A helical surface that mixes acidic and basic side chains with a few nonpolar ones poses a problem of balance: a binder must cover the hydrophobic groups without leaving buried charges unpaired. Such a site, flanked by a lysine-bearing loop, confronted a 125-residue nanobody on a DinB-like domain-containing protein from Eubacteriales. All structures and effects on binding described here were computed rather than measured.

Target sequence: MTKEEKISLLQQFELLSHDFDYVLELSDELILYRPLEDAWSIKEQIIHCMEVDIANFHRYRKAIAQPDTPVLSFDQIWTRNLDYQLSDLKMSMELMKLVRSYMVNHLKTIIDSDWTKYAYIHDKKGKVNLEEALNQYIEHVDFHKKLIDRNIELFKSAFPK

Starting nanobody: EVQLVESGGGLVEAGGSLRLSCVASGLDFDLYEMAWFRQVPGQEREFVSHIGASRGITYYADSVKGRFTISRDNAKNAMYLQMNELKPDDTAVYYCAAREFSFDNERDPKNYSFWGQGTQVTVSS

In silico complex, binder last:
């Protein structure tokens, strides 16, 4: 990536932190609604994104500090075993914002370095450099935003006025 | 029912160009990552290219990098492969593939849920 592309990517990371703010205005019934027995609620989707943020924070720093070392995939079973429906949604969103702000500030200090030389070895994907890791993470957040929109639509269908 | 339908294959001389299309139905296209694979009879399916669902992040096999360009149009539920500087070694059946977002290796055909029927590309010397 060029320096300009890196700057744009980091700006997008900060903006994504605010894309969930509107959820705090939704009813608890909607936020906690699971469309199917094995499906996630809106709250579970957002807290999952926060947990993935924490895992990715450690991974990107490891890619720089101890390159080419192994990392494990994040297991989705955490949603049920940590009872995300009982977690504090607002605190989780504040944590996401702070983690991303810290990462963006750190990565700005190395904006001129070759980010493709910072990498980790993912147990499913293989070798992943910093540029690939950041792009995949944005795609992951975008995917869950679309799933949240789908949950809203399914709730309206199940509980029409 | 999910359907992926490829088109645009044909016969072309070496150095020529073709554009493949894949039109999807029965799925929420915005949630799906899309890929092209190709297969020569008697061989395993080979990764060609991949495009992400939202940001359009692309991956290419080394053998096609710089010659092939993958793209998508979410309004049309379509994915494309522009193939330039075609070589006889590019002769194969080309398959459209789809999966929801995943951290699994995008180059492994086992990680895709839906497949098209394929379109033949033949490059003559």
């Amino acid at each position: 990536m060029t320096k300009e592309e890196k700057i744009s990517l980091l700006q997008q990371f900060e903006l994504l932190s605010h894309d969930f703010d509107y959820v705090l205005e939704l009813s608890d019934e909607l936020i906690l609604y699971r469309p199917l027995e094995d499906a996630w609620s809106i709250k579970e989707q957002i807290i999952h994104c926060m947990e993935v943020d924490i895992a990715n924070f450690h991974r990107y720093r490891k890619a720089i500090a101890q390159p080419d070392t192994p990392v494990l995939s994040f297991d989705q079973i955490w949603t049920r075993n940590l009872d995300y429906q009982l977690s504090d949604l607002k605190m989780s969103m504040e944590l996401m914002k702070l983690v991303r702000s810290y990462m963006v500030n750190h990565l700005k200090t190395i904006i001129d370095s070759d980010w493709t030389k910072y990498a980790y070895i993912h147990d499913k994907k293989g070798k992943v450099n910093l540029e690939e890791a950041l792009n995949q993470y944005i795609e992951h957040v975008d995917f869950h935003k679309k799933l949240i929109d789908r949950n809203i639509e399914l709730f309206k269908s199940a509980f029409p006025k | 029912e999910v359907q992926l339908v490829e088109s645009g294959g044909g016969l072309v001389e070496a150095g020529g160009s073709l554009r493949l299309s894949c039109v999807a139905s029965g799925l929420d296209f915005d949630l799906y990552e899309m890929a092209w694979f190709r297969q020569v009879p008697g061989q395993e399916r080979e990764f060609v290219s991949h495009i992400g669902a939202s940001r359009g992040i692309t991956y290419y096999a080394d053998s096609v990098k710089g010659r092939f360009t993958i793209s998508r149009d979410n309004a049309k539920n379509a994915m494309y492969l522009q193939m330039n500087e075609l070589k006889p070694d590019d002769t194969a059946v080309y398959y459209c593939a789809a999966r929801e977002f995943s951290f699994d290796n995008e180059r492994d055909p086992k990680n895709y849920s839906f497949w098209g029927q394929g379109t033949q590309v033949t490059v003559s010397s």

Numbering runs sequentially along each chain, not by an antibody scheme. Each step mutated the best design so far and was judged against it.

The first step, p.Gly52Arg + p.Ile57Thr, altered the nanobody's CDR2 loop, where Gly52 grazed target Glu139 and Ile57 lay against target Asn135 and Glu139. The pair was predicted to be strongly deleterious and was discarded. No reliable binding pose emerged, so crowding by arginine could not be distinguished from loss of the isoleucine's packing.

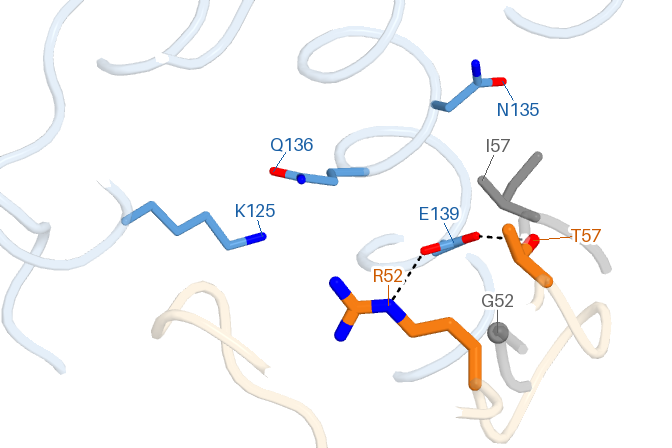
The p.Gly52Arg + p.Ile57Thr site, with old side chains in gray, new ones in orange, and target Lys125, Asn135, Gln136 and Glu139 in blue. Here and below, any dashes link polar atoms that lie close in one sampled model; the text counts only contacts that most of the models share.

Next, p.Arg55Ser shortened a CDR2 residue that formed a salt bridge with target Asp142 and a hydrogen bond with Gln12. The arginine also rested on target Ile138 and Glu139, with a backbone hydrogen bond to the latter. The predicted effect was strongly deleterious, and the variant could not be placed with confidence. Serine probably lacked both the reach and the charge to replace the guanidinium group.

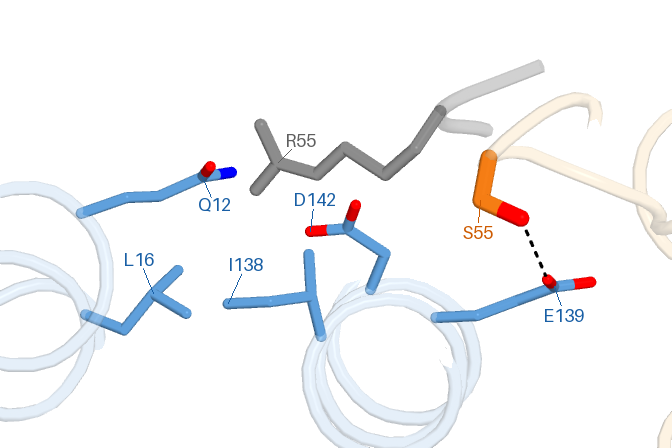
Mutation p.Arg55Ser beside target Gln12, Ile138, Glu139 and Asp142.

In p.Leu31Val + p.Ser54Gln, the CDR1 leucine had covered target Phe143, Lys146 and Leu147, while the CDR2 serine had hydrogen-bonded to target Glu139 and Asp142. This combination was also predicted to be strongly deleterious, leaving the starting design in place. No dependable pose resulted; valine may have been too short, or glutamine too long.

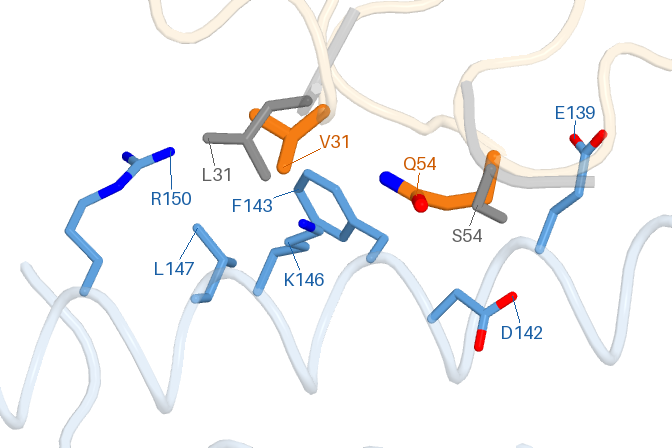
Mutations p.Leu31Val + p.Ser54Gln with target Glu139, Asp142, Phe143, Lys146 and Leu147.

In CDR3, p.Asp104Leu replaced an aspartate that only brushed target Lys124 and Lys125. It was predicted to be beneficial and was carried forward. Leu104 settled against target Lys124, although binder Ser54 lost its hydrogen bonding to target Glu139. Lysine has a long hydrocarbon stem, which plausibly offered more to leucine than its charge had offered to a poorly engaged carboxylate.

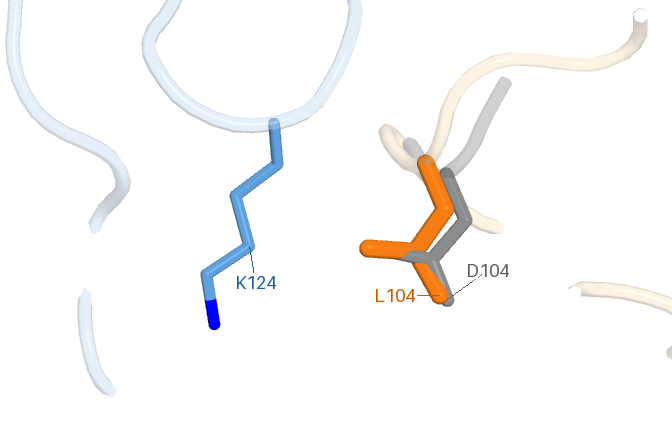
Mutation p.Asp104Leu next to target Lys124.

The step p.Arg55Tyr + p.Glu106Tyr exchanged charged residues for aromatic ones: Arg55 had paired with target Asp142, and Glu106 in CDR3 with target Lys125. Predicted to be strongly deleterious, it was dropped. The complex had no trustworthy geometry, but tyrosine could have preserved neither salt bridge.

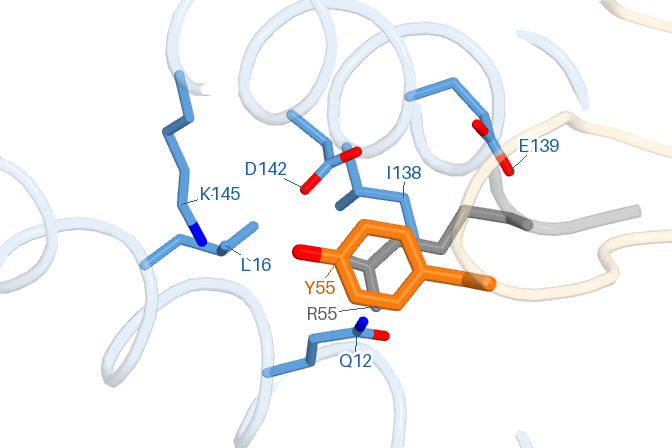
Mutation p.Arg55Tyr among target Gln12, Ile138, Glu139, Asp142 and Lys145.

With p.Leu31Thr + p.Arg55Leu, the leucine over target Phe143 and Leu147 became polar, and the arginine linking target Gln12 and Asp142 became nonpolar. The prediction was again strongly deleterious, and neither mutation was kept. The pose was uncertain, and either reversal of character could have been responsible.

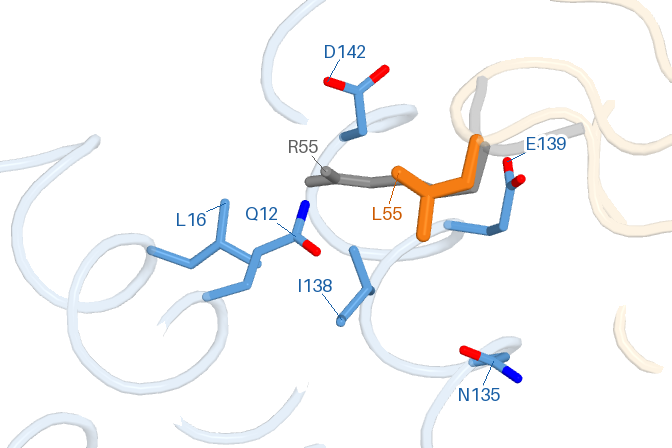
Mutation p.Arg55Leu near target Gln12, Ile138, Glu139 and Asp142.

The following step, p.Gly52Tyr + p.Ser54Lys, enlarged the glycine near target Glu139 and the serine hydrogen-bonded to target Asp142. It was predicted to be deleterious and was set aside. Tyr52 leaned on target Gln136 and Glu139. Lys54 made a backbone hydrogen bond to target Glu139 but merely packed against Asp142, without a salt bridge. Losing the serine hydroxyl may have mattered, though this was not tested alone.

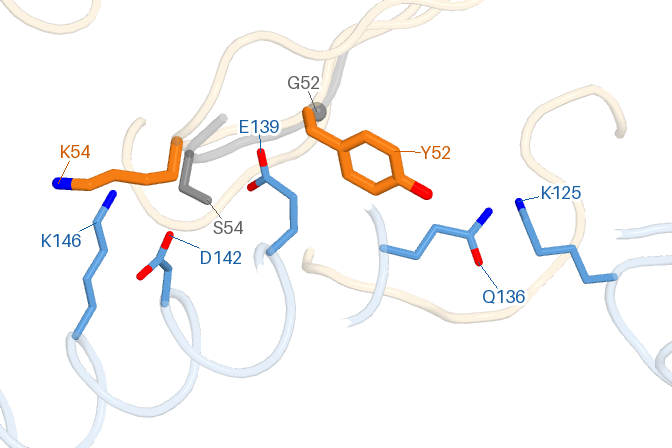
Mutations p.Gly52Tyr + p.Ser54Lys with target Gln136, Glu139, Asp142 and Lys146.

Mutation p.Glu100Gly removed a CDR3 side chain that lay on target Phe143. The change was predicted to be strongly deleterious, so glutamate stayed. Gly100 made no lasting contact with the target. The glutamate's methylene groups had probably helped cover the ring, and glycine may also have loosened the loop.

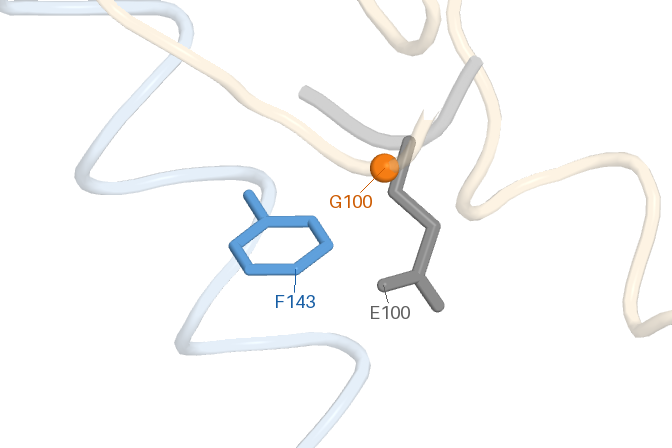
Mutation p.Glu100Gly beside target Phe143.

Then p.Arg55Tyr was made alone, at the residue bonded to target Gln12 and Asp142. It too was predicted to be strongly deleterious and was rejected. Tyrosine fitted against target Gln12, Ile138, Glu139 and Asp142 and made a backbone hydrogen bond to Glu139, but the salt bridge and the bond to Gln12 were gone. Filling the space apparently could not replace these polar interactions.

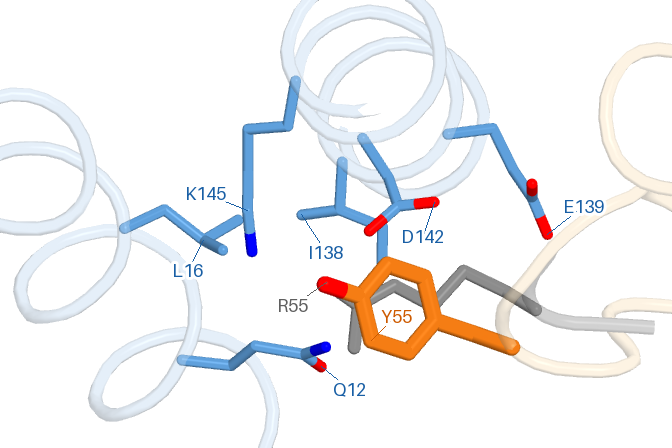
Mutation p.Arg55Tyr with target Gln12, Leu16, Ile138, Glu139 and Asp142.

In p.Gly52Tyr + p.Thr58Ala, the glycine skimming target Glu139 changed together with a CDR2 threonine that had no persistent target contact. The pair was predicted to be beneficial and joined Leu104 in the best design so far. Tyr52 packed against target Glu139, while Ala58 stayed out of contact. Binder Ser54 regained its backbone hydrogen bond to target Glu139 and traded its bond to Asp142 for one to Lys146, and binder Phe101 reached target Gln136. Added packing was a plausible cause, but tyrosine had fared differently alongside Lys54, and an indirect contribution from Ala58 could not be excluded.

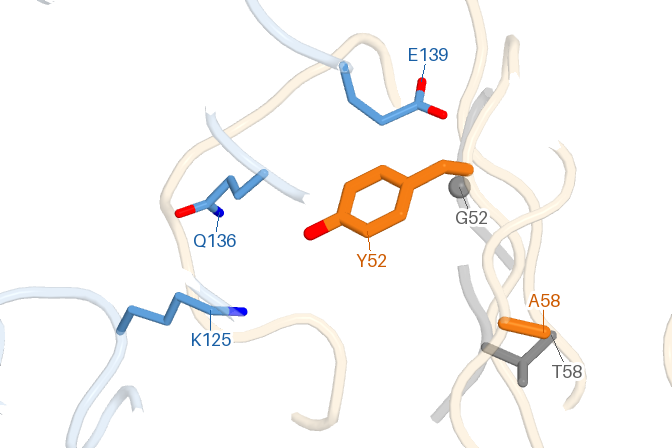
Mutations p.Gly52Tyr + p.Thr58Ala with target Lys125, Gln136 and Glu139.

The step p.Ser54Gly + p.Leu104Phe altered the serine touching target Glu139, Asp142 and Lys146, and the leucine on target Lys124. Its predicted effect was deleterious, and it was not adopted. Phe104 still met target Lys124, whereas Gly54 kept only the backbone bond to Glu139, and binder Arg55 ceased packing on that glutamate. The contacts pointed toward the missing serine side chain without clearing the phenylalanine.

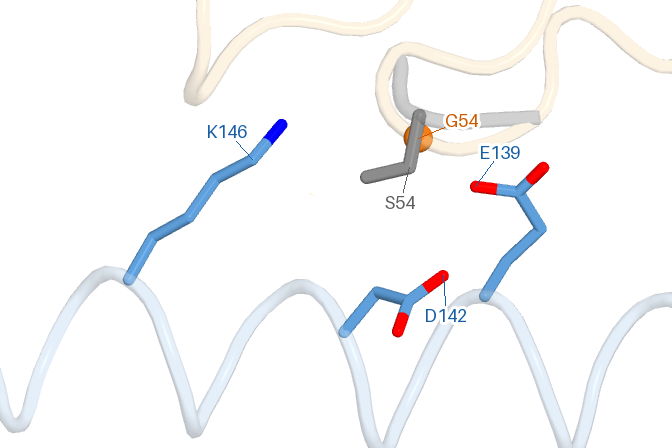
Mutation p.Ser54Gly near target Glu139, Asp142 and Lys146.

Mutation p.Phe101Leu replaced a CDR3 ring nestled among target Gln136, Glu139, His140 and Phe143. This was predicted to be deleterious, and phenylalanine was retained. Leucine kept these contacts except Gln136, while binder Phe103 slipped off target His140 and the CDR2 hydrogen bonds rearranged. The broad, flat ring likely filled this space better and supported its neighbor.

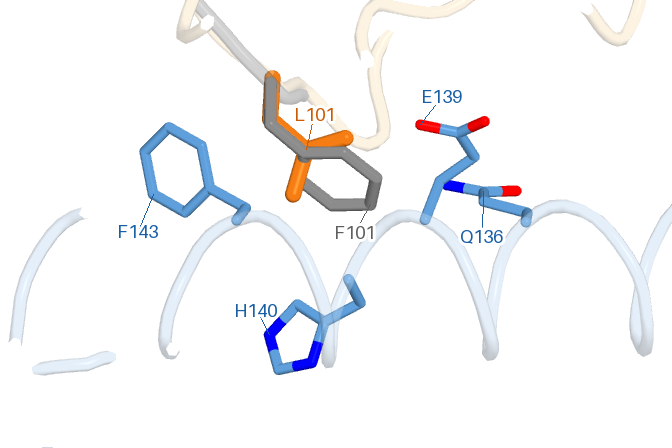
Mutation p.Phe101Leu among target Gln136, Glu139, His140 and Phe143.

Next came p.Ile57Val + p.Glu100Ile, at residues resting on target Asn135 and Phe143, respectively. Together they were predicted to be beneficial, and both were carried forward. Each kept its partner. Binder Asp28 gained a salt bridge to target Arg150 and binder Ser54 a hydrogen bond to target Glu139, while binder Asp30 and Arg55 lost some packing. Isoleucine may have covered the target's ring without the cost of desolvating a carboxylate, consistent with the glycine result, but its share was not isolated.

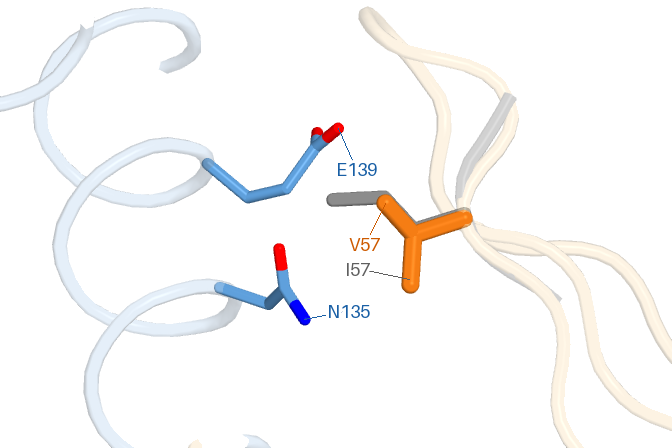
Mutation p.Ile57Val beside target Asn135 and Glu139.

With p.Leu31Gly, CDR1 gave up a side chain that by then spanned target Phe143, Lys146, Leu147 and Arg150. The mutation was predicted to be deleterious and was discarded. Gly31 scarcely reached target Phe143 and Lys146. Binder Asp28 and Asp30 gained salt bridges to that lysine as hydrogen bonds to it were lost, an exchange that seemingly failed to repay the missing hydrophobic cover.

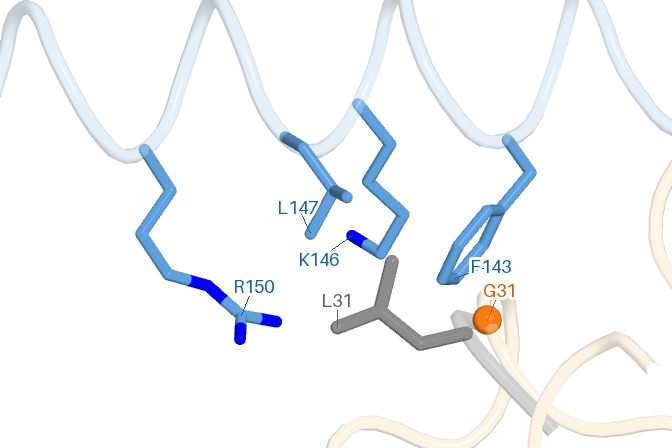
Mutation p.Leu31Gly with target Phe143, Lys146, Leu147 and Arg150.

Mutation p.Arg55Tyr then recurred in the updated background, where arginine still bonded to target Gln12 and Asp142 but also sat near the positive charge of target Lys145. Once more it was predicted to be strongly deleterious, and no credible pose was found. Any relief from repulsion was presumably outweighed by the loss of the arginine's bonds.

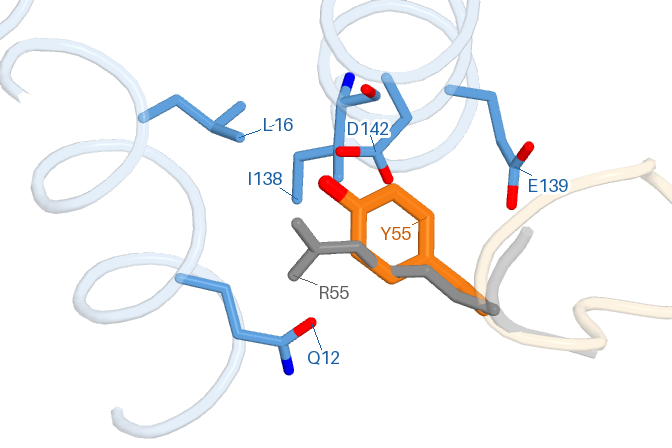
Mutation p.Arg55Tyr, laid onto the earlier design's pose, with target Gln12, Ile138, Glu139 and Asp142.

The step p.Arg55Trp + p.Tyr59Phe put an indole in place of that same arginine and removed the hydroxyl from a CDR2 tyrosine lying against target Glu132. The pair was predicted to be strongly deleterious and was rejected. Its placement was unreliable; the result matched the other replacements of Arg55, although the effect of Phe59 remained unknown.

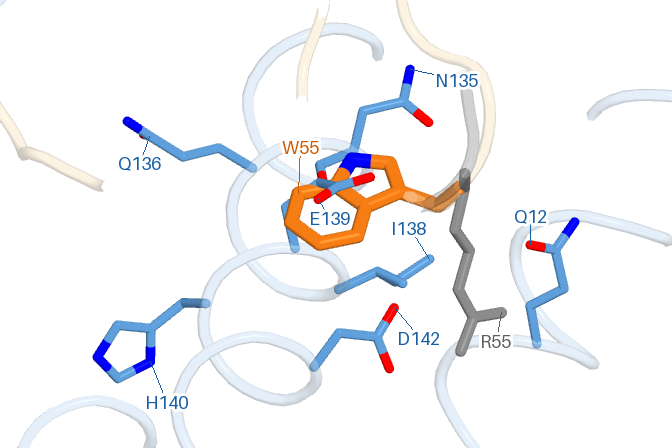
Mutation p.Arg55Trp, laid onto the earlier design's pose, with target Gln12, Asn135, Ile138, Glu139 and Asp142.

The best design overall carried p.Gly52Tyr + p.Ile57Val + p.Thr58Ala + p.Glu100Ile + p.Asp104Leu. Relative to the start, this set was predicted to be strongly beneficial, and its interface was modelled with confidence.

Final nanobody: EVQLVESGGGLVEAGGSLRLSCVASGLDFDLYEMAWFRQVPGQEREFVSHIYASRGVAYYADSVKGRFTISRDNAKNAMYLQMNELKPDDTAVYYCAARIFSFLNERDPKNYSFWGQGTQVTVSS

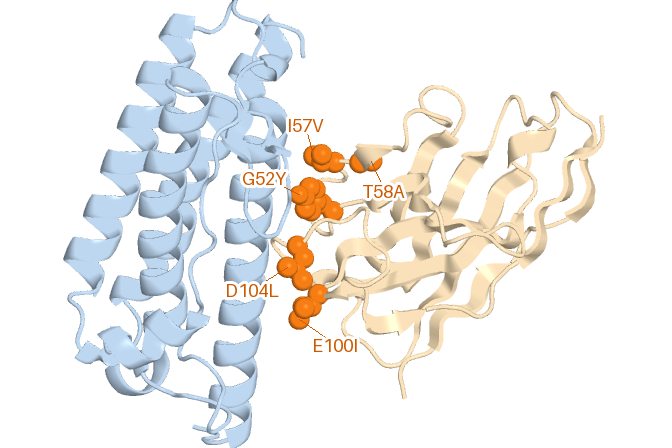
The whole final complex, with the target in pale blue, the binder in pale orange, and side chains that differ from the start as orange spheres.

The predictions favored a binder with precise polar contacts beside a well-covered nonpolar patch. In CDR2, this meant arginine at 55 to join target Gln12 and Asp142, and probably a small hydroxyl-bearing residue at 54. Around target Phe143, it meant leucine at binder position 31, an aromatic ring at 101 and a side chain with hydrocarbon surface at 100. Leucine at 104 suited target Lys124, and tyrosine at 52 was favored in the company of Ser54 and Ala58. At the edges, binder Asp28 and Asp30 paired with target Arg150, and binder Glu106 with target Lys125, although none was tested alone. The changes to avoid, by these predictions, were glycine at 31 or 100, leucine in place of the ring at 101 and, most consistently, an uncharged residue at 55, whether small or bulky.